Researcher: The target is a DUF4174 domain-containing protein from a Rhodospirillales bacterium.

Target sequence: MLWITGLLGILITSPLIGSTEVNLDLMENYLWKNRILLVFSPTQKNPHLLNQRSWISKNRPGFDDRHLLVFEIVNNNVLLRLGVSAVKHNASVLRSQFSVKKDQFRSILIGKDGTIKYDRPIPVDPCYLFGLIDLMPMRRQEIYNNSEFVGCIE

Starting minibinder: MTNEEYYEEIKKKYYKEYPDFKRAEKLAKKIKKGKATKEEKKEFNRLARKMPEEVQSYFSWLLNK

Structure prediction before any mutation:
């Protein structure tokens, strides 16, 4: 009847749960400040990665206007492709946190509220990405208050 | 309409309906000043995630202005 006791392992907070809450939570450093695009790739020469990079480079002003950080997780390394952050991140931890296998390409958008807004195994077109973001109430206020709107570039 | 005017309307709209709004607002201001503990930041994030997006916009503005 009381193996629940073990549940109390609820409280087992700890080991099991702690791993995501601890100092490895990507979002703690960016909540309410930045949106994040995570680009996972198995290799530097992956065609999806190259396509994603080309699209991002054409659209840097639009990414900046939306406060987007772009992190690339390629093989064992994390690179901040776009934006500014002094925080270091670990590739294997990020893959585990987002359930990404080492041989997968994935593009994941995380909103300023820390929730996943887009998650697909193909590169994301910035025009589509910006369209998703620009519908968000928080983004609408950013545009209104700054009198700036930077669209995507095909 | 200024940001301040807009967000006063958001407060009027939501303060009564969301009892934790005032606590979250206090925490956001403390975080902006660099005086919040790690536990207070976690509490803020938990409360803010439950708020309407218009209220989340206000907190984001407070944290970044």
């Amino acid at each position: 009847m009381l193996w629940i006791t073990g549940l109390l392992g609820i409280l087992i907070t700890s080991p099991l749960i702690g791993s995501t809450e601890v100092n490895l939570d990507l979002m703690e450093n960016y909540l309410w400040k930045n949106r994040i695009l995570l680009v996972f790739s198995p290799t530097q020469k992956n065609p999806h990665l190259l396509n994603q990079r080309s699209w991002i480079s054409k659209n840097r002003p639009g990414f900046d206007d939306r406060h987007l950080l772009v992190f690339e997780i390629v093989n064992n390394n994390v690179l901040l492709r776009l934006g500014v952050s002094a925080v270091k991140h670990n590739a294997s931890v990020l893959r585990s946190q987002f359930s990404v296998k080492k041989d997968q390409f994935r593009s994941i958008l995380i909103g300023k509220d820390g929730t996943i807004k887009y998650d697909r195994p193909i590169p994301v077109d910035p025009c589509y990405l910006f369209g998703l973001i620009d519908l968000m109430p928080m983004r609408r206020q950013e545009i209104y208050n700054n009198s700036e709107f930077v669209g995507c570039i095909e | 309409m200024t940001n301040e005017e807009y967000y006063e309307e958001i407060k009027k709209k939501y303060y009564k309906e969301y009892p934790d709004f005032k606590r979250a607002e206090k925490l956001a201001k403390k975080i902006k000043k660099g005086k919040a503990t790690k536990e207070e930041k976690k509490e803020f994030n938990r409360l803010a995630r439950k708020m309407p997006e218009e209220v989340q916009s206000y907190f984001s503005w407070l944290l970044n202005k």

Modeller: Every structure and binding effect here is computed; nothing is measured.

Researcher: With the starting binder as the template, what does Asn64Phe in helix 4 do?

Modeller: It is predicted to destabilize the complex greatly. Asn64 hydrogen-bonds to the backbone of target Trp32 and rests against target Lys33. Phenylalanine's side chain cannot form that bond, a plausible cause, though the mutant has no reliable placement.

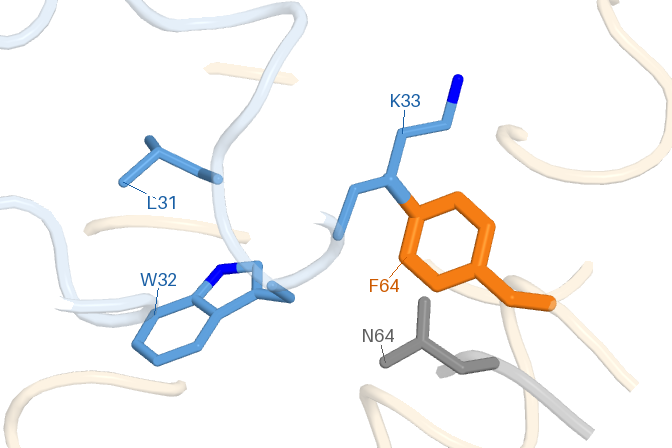
Asn64Phe beside target Leu31, Trp32 and Lys33, with the old side chain gray, the new one orange and target residues blue. Dashes in these pictures mark polar contacts in a single prediction; the text goes by what most predictions agree on, which may be fewer bonds.

Researcher: What about Asn45Asp in helix 3?

Modeller: That is expected to hurt. Asn45 lies against target Leu31 and hydrogen-bonds to target Trp32. Aspartate keeps the shape but adds a charge that may suit this hydrophobic patch poorly. Its own contacts are uncertain.

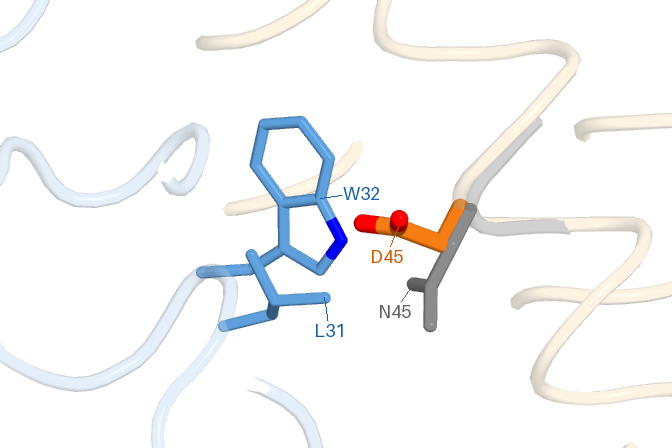
Asn45Asp, overlaid on the template's pose, with target Leu31 and Trp32.

Researcher: And Glu53Asp in helix 4?

Modeller: The mutant is inferior by the score. Glu53 leans on target Pro137, while aspartate's position is unresolved. Since the charge is unchanged, shorter reach is the likely problem.

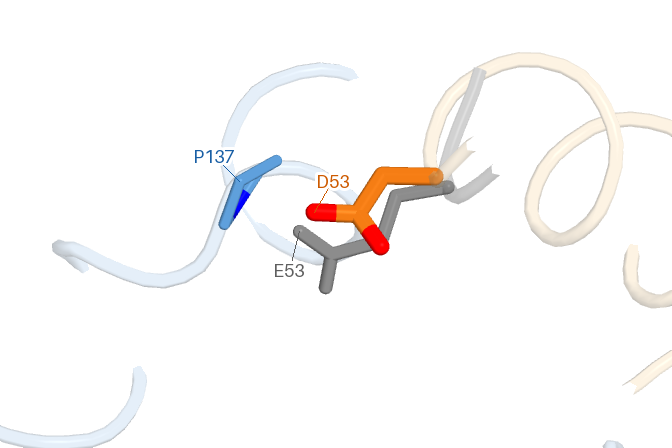
Glu53Asp with target Pro137.

Researcher: How does Arg49Asn in helix 3 fare?

Modeller: It is expected to hurt badly. Arg49 lies along target Trp32 and hydrogen-bonds to the backbone of target Asp113. No dependable pose emerges with asparagine, which may be too short to do both jobs.

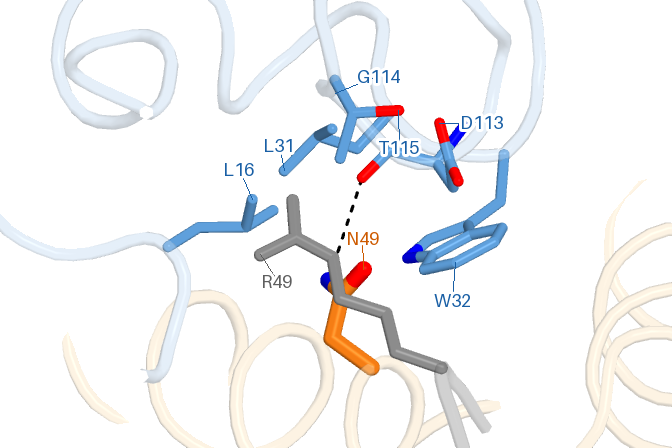
Arg49Asn with target residues including Leu31, Trp32 and Asp113.

Researcher: What happens with Asn3Phe in helix 1?

Modeller: This mutation is predicted to destabilize the complex. Asn3 touches target Asn145 and hydrogen-bonds to it. A bulky nonpolar ring seems a poor partner for that amide, although the mutant's arrangement is unclear.

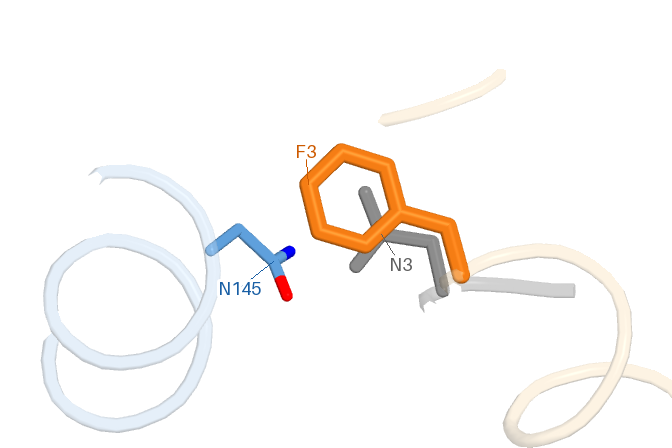
Asn3Phe with target Asn145.

Researcher: And Arg49Glu?

Modeller: By the score, it is far inferior. The mutant cannot be placed with confidence, but glutamate cannot donate a hydrogen bond as arginine does to the backbone of target Asp113. That aspartate may also repel it.

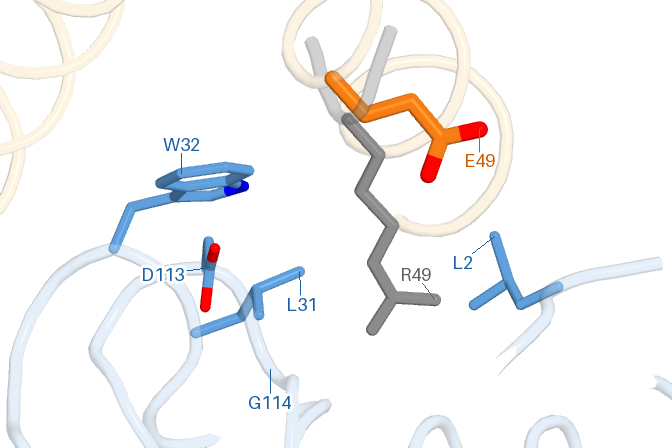
Arg49Glu with target residues including Trp32, Asp113 and Gly114.

Researcher: What does Tyr6Asn in helix 1 do?

Modeller: It is predicted to stabilize the complex greatly, and this mutant becomes the template. Tyr6 touches and hydrogen-bonds to target Gln141. Asn6 hydrogen-bonds to target Gln141 and Asn145 and rests on target Tyr144. Nearby, binder Tyr7 gains packing and a hydrogen bond with Asn145, and binder Ile10 meets Gln141. The smaller side chain may let more of helix 1 settle against the target.

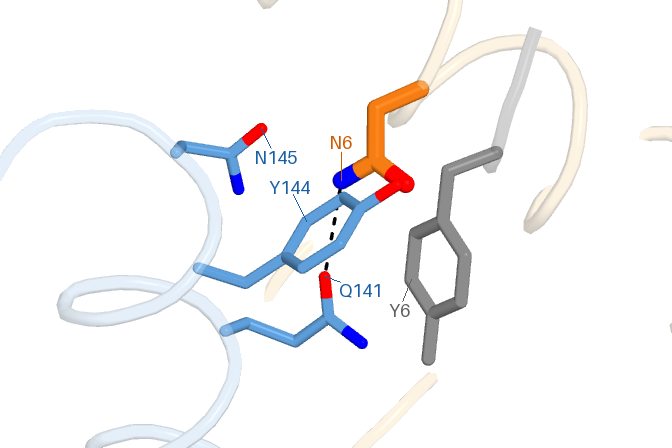
Tyr6Asn with target Gln141, Tyr144 and Asn145.

Researcher: On that template, what about Arg49Gln?

Modeller: It is expected to help, so the template now carries both Asn6 and Gln49. Glutamine preserves the contact with target Trp32 and the bond to the backbone of target Asp113, while binder Tyr7 gains contact with target Gln141. Position 49 apparently needs reach and a hydrogen-bond donor rather than positive charge, though its unchanged contacts don't explain the gain.

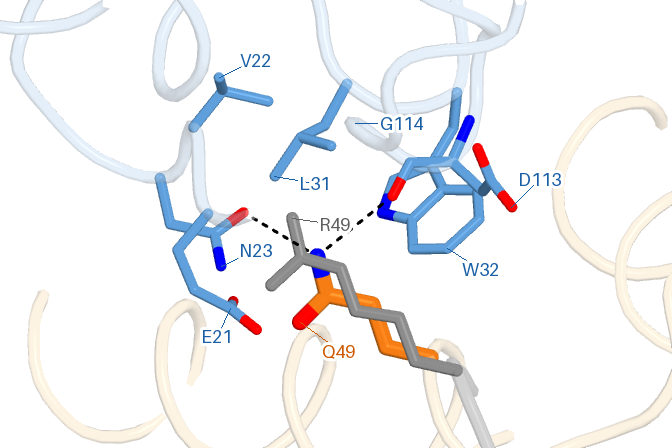
Arg49Gln with target residues including Asn23, Trp32 and Asp113.

Researcher: How about Asn6Asp?

Modeller: This mutant is far inferior to the template by the score. Asp6 still touches target Tyr144 and also meets target Asn145, but the hydrogen bond to target Gln141 disappears. With size nearly unchanged, the neutral amide appears to matter.

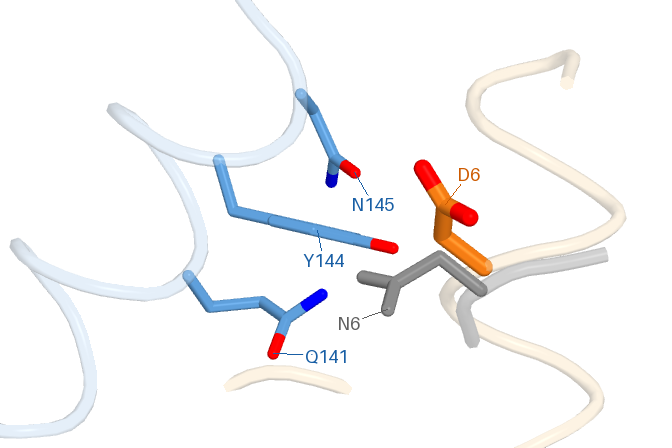
Asn6Asp with target Gln141, Tyr144 and Asn145.

Researcher: And next door, Tyr7Phe?

Modeller: It is expected to hurt considerably. Tyr7 sits against target Gln141 and Asn145, hydrogen-bonding to the latter. Phenylalanine only grazes them, and binder Ile10 loses Gln141 too. Only a hydroxyl is removed, which suggests that this group helps hold the helix against the target.

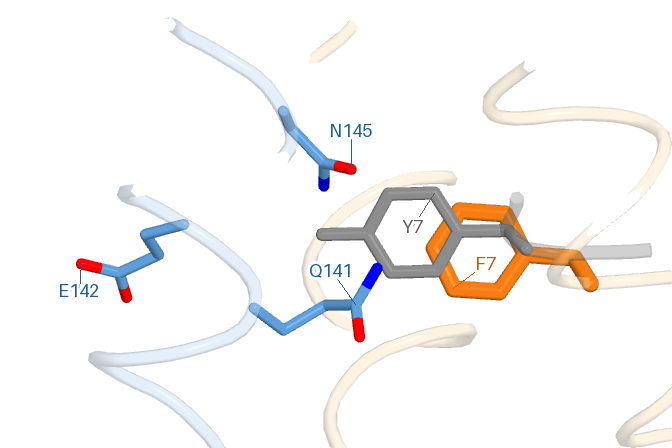
Tyr7Phe with target Gln141, Glu142 and Asn145.

Researcher: What does Ser57Lys in helix 4 do?

Modeller: It is predicted to destabilize the complex severely. Ser57 nestles against target Met138 and Gln141. A long, charged lysine may not fit there, but there is no trustworthy pose to confirm that.

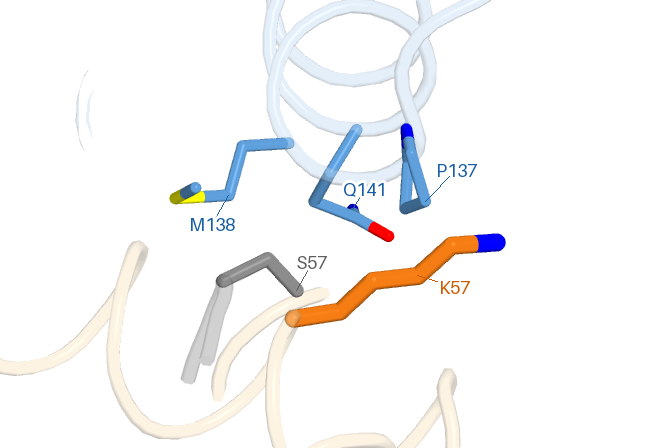
Ser57Lys with target Pro137, Met138 and Gln141.

Researcher: And Gln56Leu, in the same helix?

Modeller: By the score, that is much inferior. Leucine keeps glutamine's contact with target Trp32 and adds target Met138, but the binder shifts. Its Asn3 slides from target Asn145 to Asn146, and its Asn6 trades target Gln141 and Tyr144 for Asn145. The added hydrophobic contact may come at the expense of helix 1's fit.

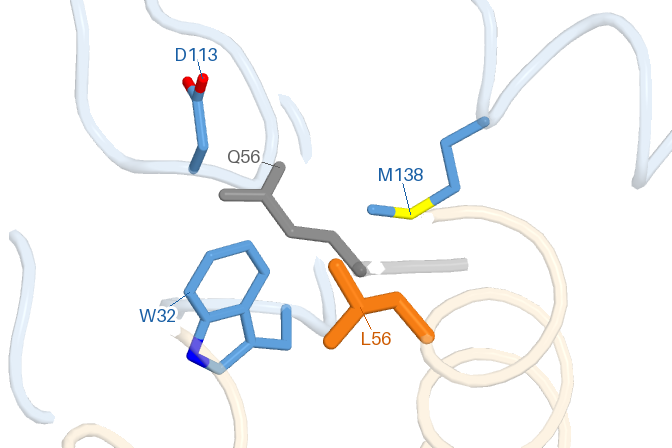
Gln56Leu with target Trp32, Asp113 and Met138.

Researcher: What does Asn64Phe do on the current template?

Modeller: Here too it is expected to hurt greatly. Asparagine's bond to the backbone of target Trp32 is given up, and the binder's placement is again uncertain. The same result on both templates points to a need for a polar side chain.

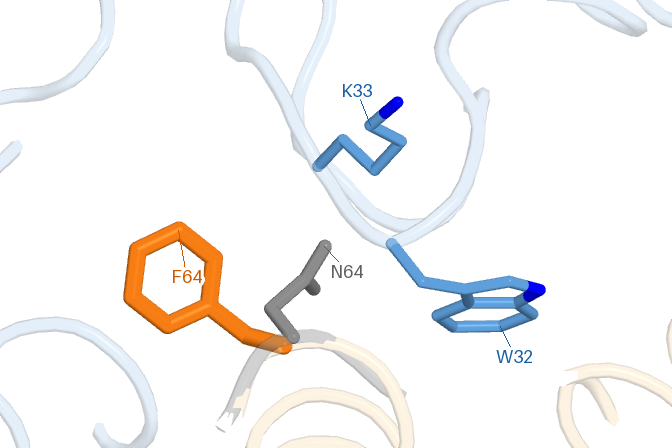
Asn64Phe, overlaid on the template's pose, with target Trp32 and Lys33.

Researcher: What about Thr2Asp, in the loop before helix 1?

Modeller: It is about level by the score, and the template keeps threonine. Thr2 only brushes target Asn145, and Asp2 makes no lasting target contact. Binder Asn6 picks up contact with Asn145, without evident benefit.

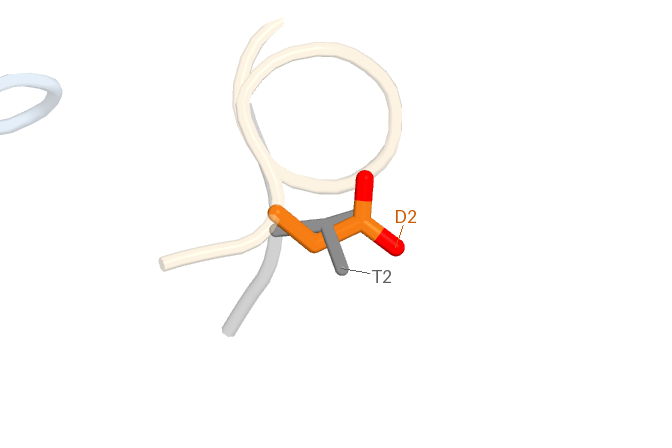
Thr2Asp, with no target residue close enough to draw.

Researcher: And Ala48Pro in helix 3?

Modeller: The mutation is predicted to destabilize the complex sharply. Proline touches target Trp32 as alanine does, yet the binder moves. Its Asn6 leaves target Gln141 and Tyr144 for the backbone of Asn145, and its Asn3 moves from target Asn145 to Asn146 and Ser147. Proline lacks the backbone NH a helix relies on, so distortion may be responsible.

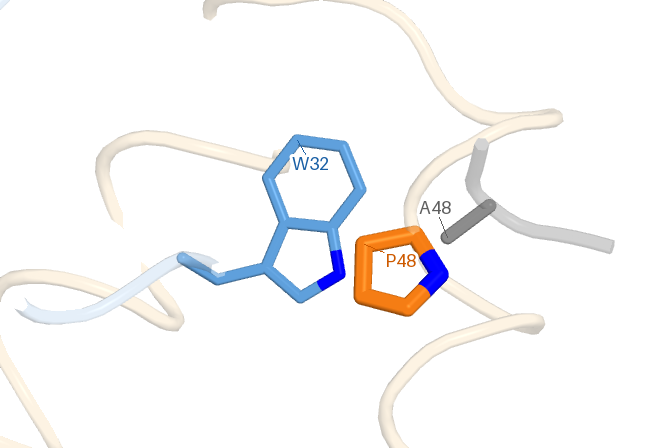
Ala48Pro with target Trp32.

Researcher: How does Gln49Val fare?

Modeller: It is expected to hurt a great deal. Valine retains the contact with target Trp32 but loses the hydrogen bond to the backbone of target Asp113. Packing alone seems insufficient here.

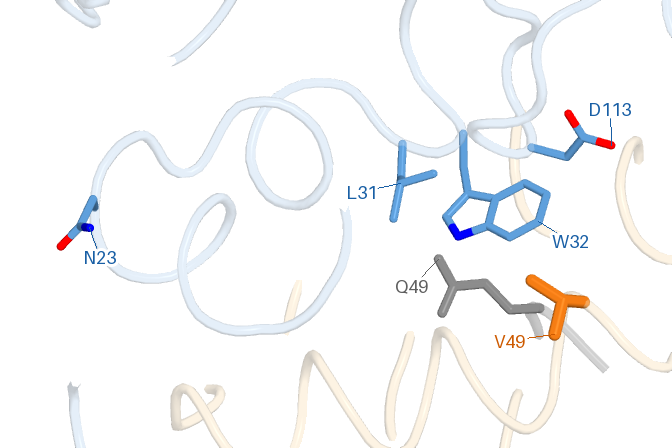
Gln49Val with target Asn23, Leu31, Trp32 and Asp113.

Researcher: And Gln56Asn?

Modeller: That mutant is far inferior by the score. The shorter amide still reaches target Trp32, but the binder repositions. Binder Lys38 meets target Glu28, and binder Ser60 and Asn64 gain hydrogen bonds to target Lys112 and the backbone of target Lys33, respectively. Meanwhile, binder Asn6, Tyr7 and Ile10 lose their hold on target Gln141. As with leucine, disturbing helix 1 appears to outweigh the gains.

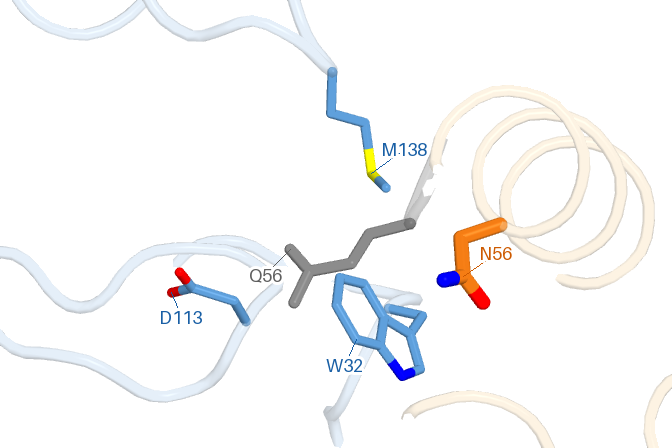
Gln56Asn with target Trp32, Asp113 and Met138.

Researcher: Which design is best overall?

Modeller: The one carrying Tyr6Asn and Arg49Gln. It is far superior to the start by the score, and its interface is predicted with confidence.

Final sequence: MTNEENYEEIKKKYYKEYPDFKRAEKLAKKIKKGKATKEEKKEFNRLAQKMPEEVQSYFSWLLNK

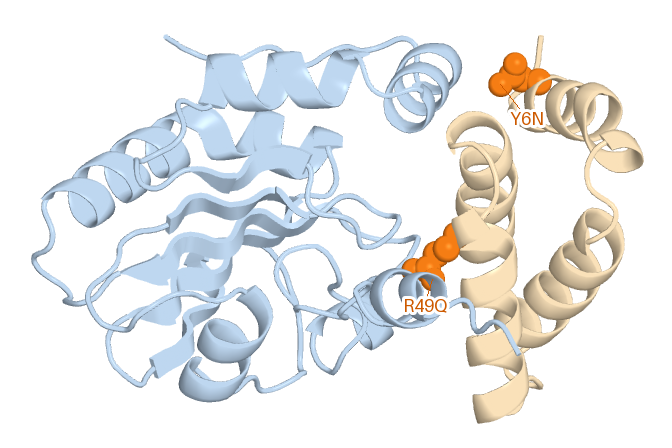
The whole final complex, with the target pale blue, the binder pale orange and the side chains changed by Tyr6Asn and Arg49Gln as orange spheres.

Researcher: What does this target want from a binder?

Modeller: The predictions favor surrounding target Trp32 with binder Phe44, Asn45, Ala48, Gln49, Gln56, Ser60 and Leu63, with hydrogen bonds to it from binder Asn45, Ser60 and Asn64. At binder position 49, they favor a donor long enough to reach the backbone of target Asp113, with glutamine the best of those tried.

Around target Pro137 and Met138, they favor the binder's small Ser57 and its long Glu53, which forms a salt bridge with target Lys117 despite lying near Asp113's like charge. Against target Gln141, Tyr144 and Asn145, they favor compact neutral amides at binder positions 3 and 6, a tyrosine with its hydroxyl at 7, and packing from Ile10.

On the binder, the predictions argue against acids at 6, 45 and 49, phenylalanine at 3, 7 and 64, shorter side chains at 49, 53 and 56, lysine at 57 and proline at 48. They also disfavor new contacts that come with displacing helix 1.